Q: What is the target, and where is the site?

A: It is a phosphotransferase from Gammaproteobacteria, and the site spans a strand and a nearby helix. Every structure here, and every gain, loss or unchanged result, is computed rather than measured.

Q: The target sequence is: MCLWQRVVEADERRIALQAFDHVDAAHPLRHRDRLHAVHLAEYGAQAMAVHGGLLGQAAGLAPRPGLLVALRGVTLHRDRIDDLDGPLDGEAELLVDSDTGAQYAFVIRHAGDVIAEGRAAVIHP

The binder, a nanobody, starts as: QLQLVESGGGLVQAGGSMRLSCAASRNIHILFNGWHRQAPGKQRELVAKIWSSGTGYADSVKGRFTISRDNTKNTVYLQMNSLKVEDTAVYYCAALSGSGLETYWGQGTQVTVSS

How do they meet?

A: Numbering sequentially along each chain, without an antibody scheme, the binder's His29, Leu31, Ser53 and Leu101 line the target strand from Val7 to Asp11. Its Phe32, Leu96 and Thr103 face the target helix around Leu54, Gln57 and Ala58. Its Trp51 touches both, and its Lys49 forms a salt bridge with target Glu12. Each candidate is compared with the reference, the best design so far.

Q: What does Thr103His do in the binder's CDR3?

A: It gives a predicted gain and becomes the reference. Threonine hydrogen-bonds to target Gln57, whereas histidine rests against it. Elsewhere, binder Leu31 reaches target Leu54, Leu96 reaches target Ala58, and Gly98 gains a backbone hydrogen bond with target Val7, so the benefit may be indirect.

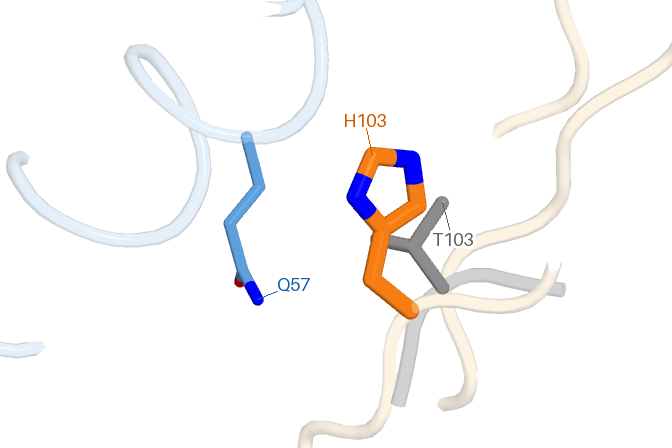
Thr103His beside target Gln57, with the old side chain gray, the new one orange and target residues blue. Each close-up shows one of several predicted models, with close polar atoms joined by dashes; a bond that most other predictions lack is treated as absent in the text.

Q: And Trp51Tyr, in CDR2?

A: The modelled interface deteriorates sharply. Tryptophan lies against target Ala10, Asp11, Leu55 and Ala58 and hydrogen-bonds to Glu12. With tyrosine the binder cannot be placed reliably, perhaps because a single ring cannot span strand and helix.

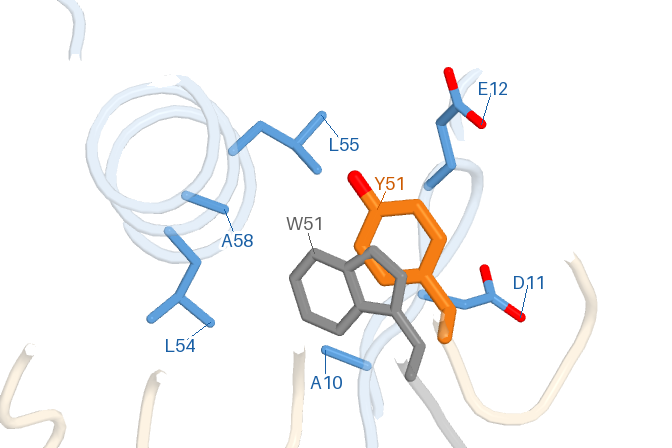
Trp51Tyr among target Ala10, Asp11, Glu12, Leu54, Leu55 and Ala58.

Q: How about Trp51Phe?

A: This is also a large predicted loss, with no dependable binding arrangement. Phenylalanine is aromatic and hydrophobic, but lacks tryptophan's breadth and its hydrogen-bond donor.

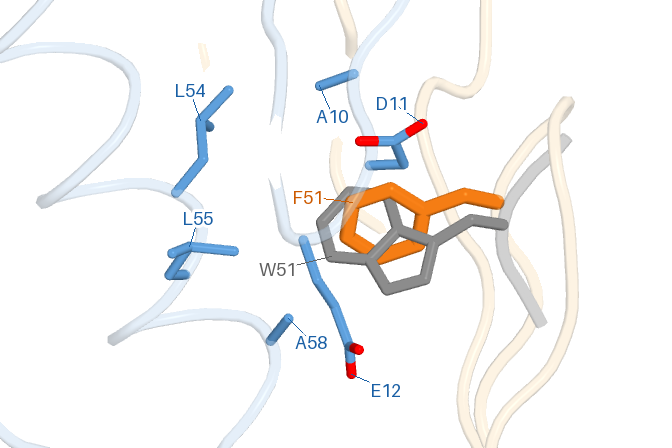
Trp51Phe with target Ala10 to Glu12, Leu54, Leu55 and Ala58.

Q: What happens with Phe32Met, in CDR1?

A: The predicted loss is large. Phenylalanine sits against target Ala58, while the methionine candidate has no settled placement. A flexible chain may cover that small helix residue less well than a flat ring.

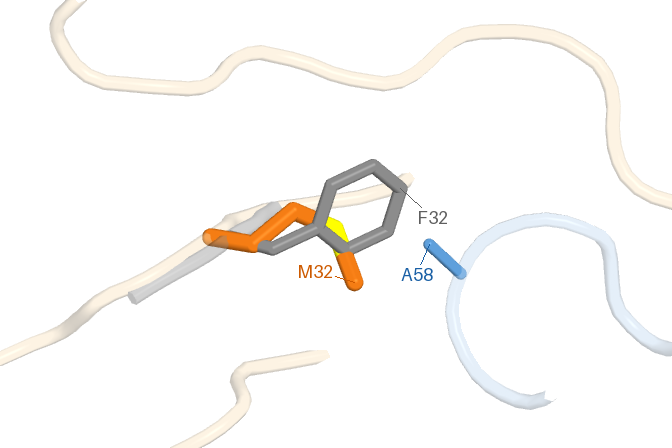
Phe32Met beside target Ala58.

Q: And next door, Leu31Val?

A: The modelled interface improves, and valine is carried forward. Leucine touches target Val7, Glu9 and Leu54; valine keeps only Val7. However, binder Trp51 now nestles against target Glu12 and Leu54, suggesting that the shorter side chain makes room for it. Binder Ser52 also trades its hydrogen bond to target Glu9 for packing, and Ser53 stops packing against target Asp11.

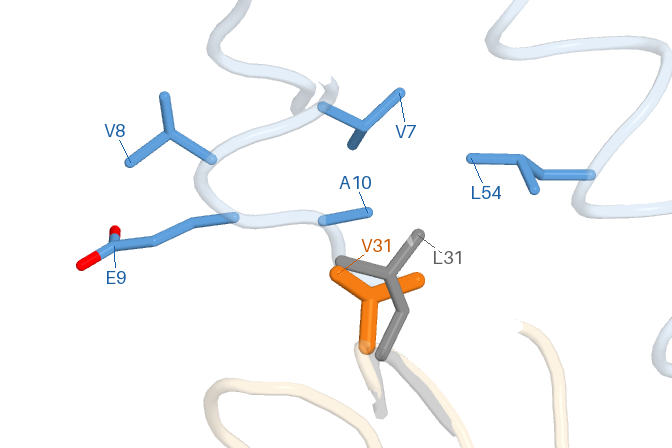
Leu31Val with target Val7 to Ala10 and Leu54.

Q: How does Trp51Ser compare with that reference?

A: It brings a large predicted loss. Tryptophan's contacts across strand and helix give way to an uncertain placement, probably because serine leaves most of that space empty.

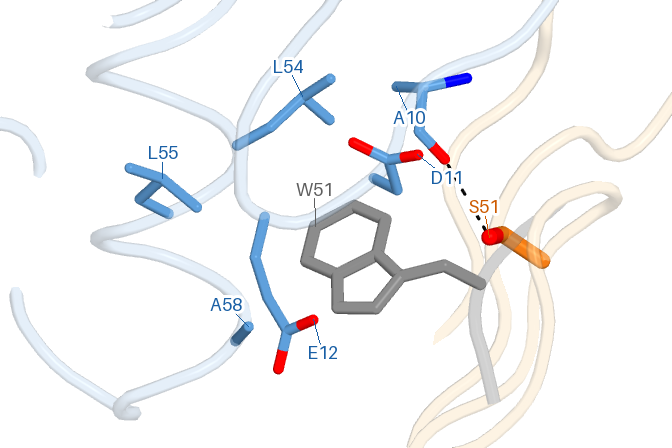
Trp51Ser among target Ala10 to Glu12, Leu54, Leu55 and Ala58.

Q: What about Leu96Glu, in CDR3?

A: The modelled interface deteriorates greatly. Leucine leans on target Gln57 and Ala58, and no trustworthy complex emerges with glutamate. Burying a charge against this uncharged stretch of helix is likely to be costly.

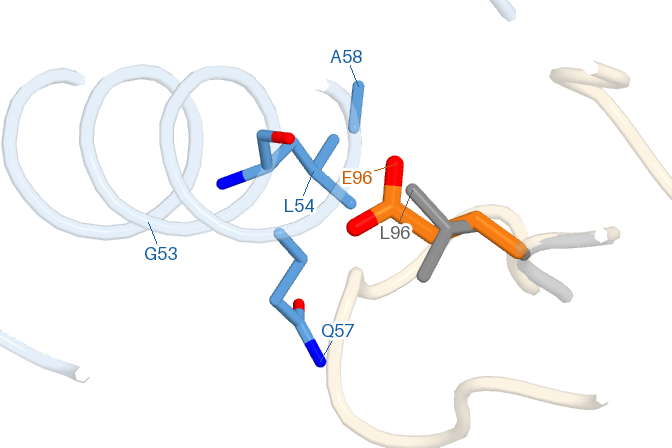
Leu96Glu overlaid on the reference pose, with target Gly53, Leu54, Gln57 and Ala58.

Q: And Gly98Glu, in the same loop?

A: A large predicted loss follows. Glycine's backbone hydrogen-bonds to that of target Val7, whereas the glutamate candidate cannot be positioned with confidence. Such a close approach may depend on glycine's small size or flexibility.

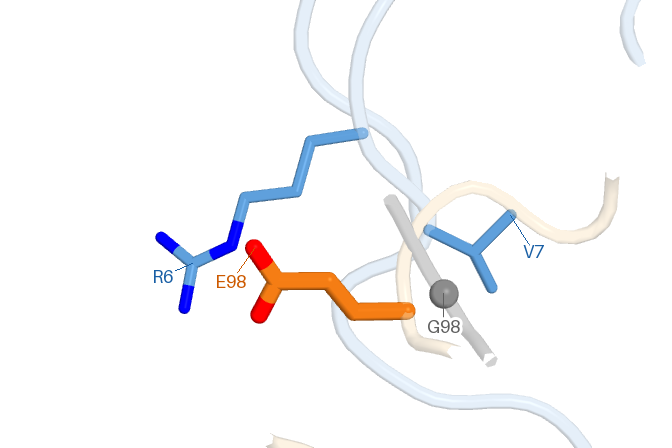
Gly98Glu beside target Arg6 and Val7.

Q: What does Phe32Tyr do?

A: It gives a predicted loss. The ring still meets target Ala58, and tyrosine adds a hydrogen bond to that residue's backbone, so the contacts do not explain the result. An extra hydrogen bond need not repay the cost of removing a polar group from water.

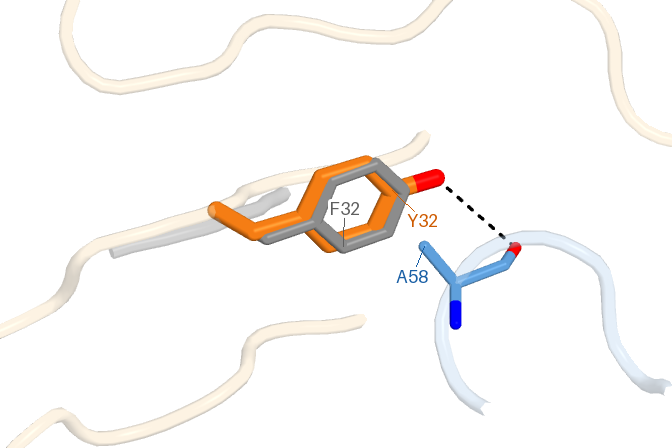
Phe32Tyr beside target Ala58.

Q: How does Leu96Ile fare?

A: The modelled interface improves, making this the reference. Isoleucine keeps leucine's contacts with target Gln57 and Ala58 and adds Leu54. It is similarly hydrophobic but branches nearer the backbone, a shape that seems to fit the helix better.

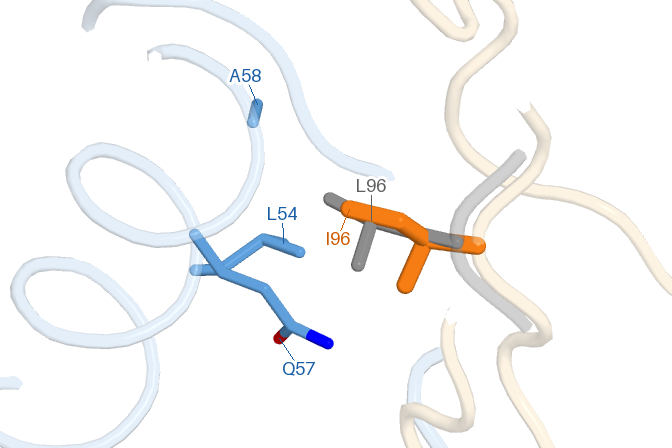
Leu96Ile with target Leu54, Gln57 and Ala58.

Q: What about Trp51His?

A: The result is a large predicted loss, with the binder's position unresolved. Histidine could in principle donate a hydrogen bond to target Glu12, as tryptophan does, but its small ring probably cannot also cover the helix.

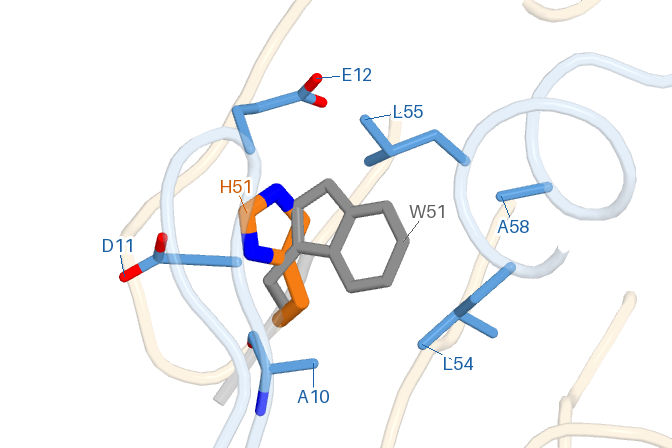
Trp51His overlaid on the reference pose, with target Ala10 to Glu12, Leu54, Leu55 and Ala58.

Q: And Ser52Pro, in CDR2?

A: The modelled interface deteriorates. Serine touches target Glu9 and hydrogen-bonds to the Ala10 backbone through both its own backbone and its hydroxyl. Proline touches both residues but has neither an amide hydrogen nor a hydroxyl, and losing those bonds plausibly explains the decline. Binder Leu101 also loses its backbone hydrogen bond to target Gln57.

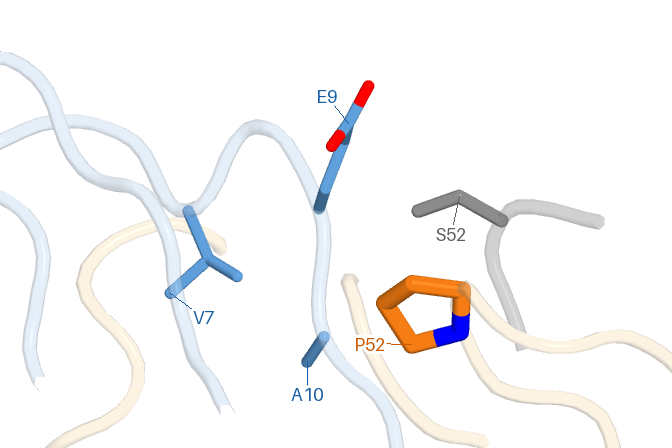
Ser52Pro, with the old binder overlaid on the new pose, beside target Val7, Glu9 and Ala10.

Q: What about Ser52Thr together with His103Thr?

A: The pair yields a predicted gain, and both mutations are kept. Thr52 preserves serine's contact with target Glu9 and its hydrogen bonds to Ala10, while adding a methyl group. Position 103 returns to threonine, exchanging packing against target Gln57 for a hydrogen bond. Histidine is favored there in the starting background, but neither mutation is isolated in this one, so neither takes the credit alone.

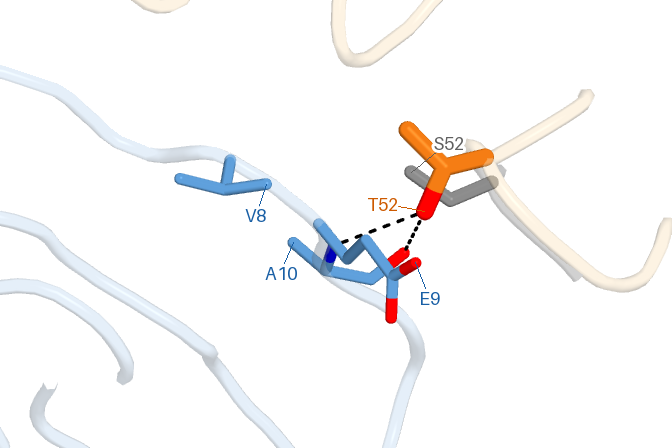
Ser52Thr with target Val8, Glu9 and Ala10.

Q: What does Ser99Asp do in CDR3?

A: The prediction is essentially unchanged, so the reference stays. Serine only grazes target Gln5, while aspartate meets Arg6 and forms a salt bridge. Competition from water may offset that attraction.

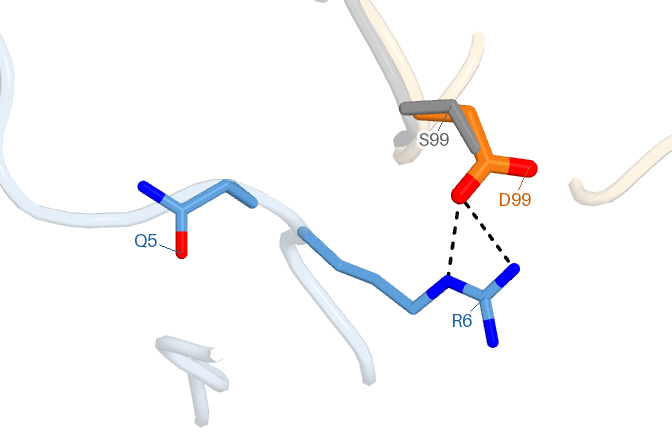
Ser99Asp beside target Gln5 and Arg6.

Q: And His29Gly, in CDR1?

A: The modelled interface holds about level, and histidine stays. It hydrogen-bonds to the backbone of target Val7 and Val8 and rests on Val8, whereas glycine makes no lasting contact. Those interactions apparently bring little net benefit.

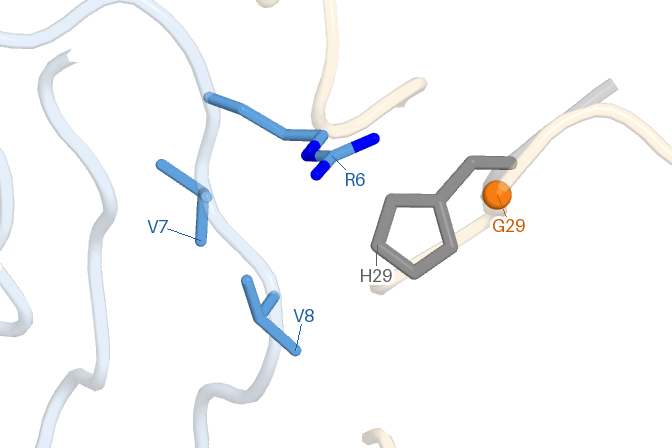
His29Gly with target Arg6, Val7 and Val8.

Q: How does Trp51Lys fare?

A: The modelled interface deteriorates severely, leaving no reliable placement. Although target Asp11 and Glu12 offer opposite charges, a slender, charged lysine seems unable to replace a broad ring against Leu54, Leu55 and Ala58.

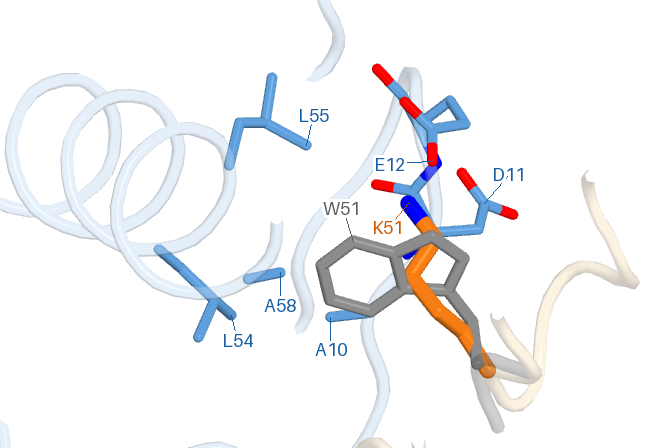
Trp51Lys overlaid on the reference pose, with target Ala10 to Glu12, Leu54, Leu55 and Ala58.

Q: What about Gly98Trp?

A: It is a predicted loss. The backbone bond with target Val7 survives, and tryptophan adds contact with Arg6. However, binder His29 loses its hydrogen bond to target Val7, and binder Leu101 loses its hold on Val7 and Gln57. The added bulk appears to displace its neighbors.

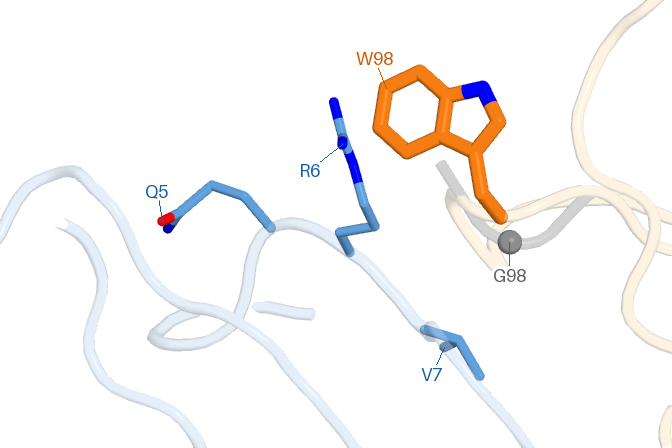
Gly98Trp with target Gln5, Arg6 and Val7.

Q: And Gly54Ser, in CDR2?

A: There is no appreciable predicted change, and it is not kept. Glycine has no consistent target contact. Serine brushes target Asp11, while binder Ser53 loses its hydrogen bond to that residue.

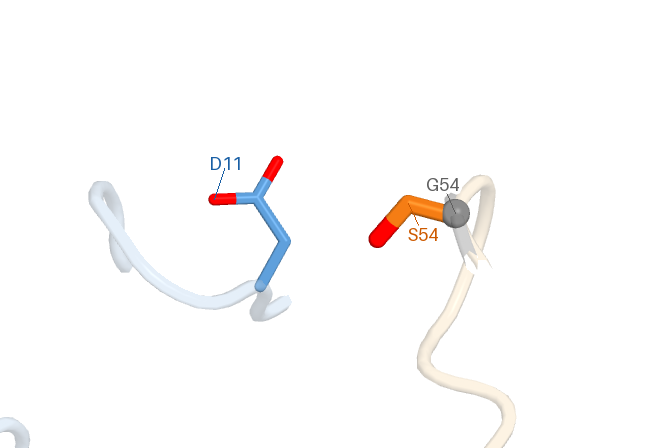
Gly54Ser beside target Asp11.

Q: Which candidate ranks highest overall?

A: The one carrying Leu31Val, Ser52Thr and Leu96Ile, with position 103 back at threonine. It shows a large predicted gain over the start, and its interface is modelled with confidence.

Its sequence is: QLQLVESGGGLVQAGGSMRLSCAASRNIHIVFNGWHRQAPGKQRELVAKIWTSGTGYADSVKGRFTISRDNTKNTVYLQMNSLKVEDTAVYYCAAISGSGLETYWGQGTQVTVSS

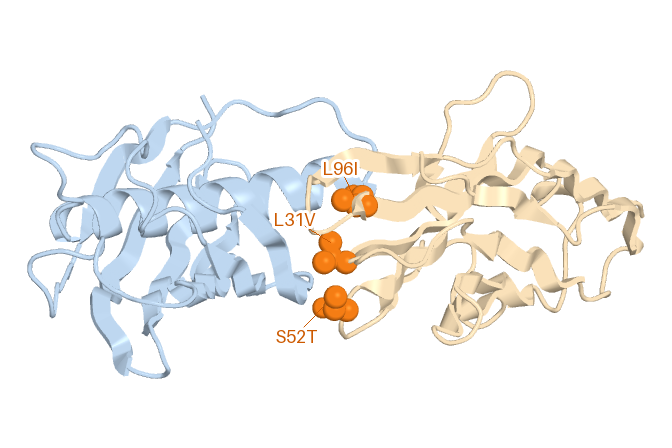
The whole final complex, with the target pale blue, the binder pale orange and side chains that differ from the start as orange spheres.

Q: So what does this target want from a binder?

A: The predictions favor Trp51 bridging strand and helix, with every replacement tried bringing a large loss. Against the target helix, they favor the binder's hydrophobic Phe32 and Ile96. Along the strand, they favor a compact Val31, Gly98 for backbone pairing with target Val7, and a small hydroxyl residue at 52 to bond with target Ala10. The best candidate also keeps Lys49 paired with target Glu12, and Leu101 and Thr103 bonded to target Gln57, though positions 49 and 101 are untested and the preference at 103 is unsettled.

They disfavor a smaller residue at 51, methionine or tyrosine at 32, proline at 52, glutamate at 96 or 98, and tryptophan at 98. Contacts added or removed at binder positions 29, 54 and 99 make little predicted difference, so close fit and intact backbone pairing appear to matter more than extra contacts.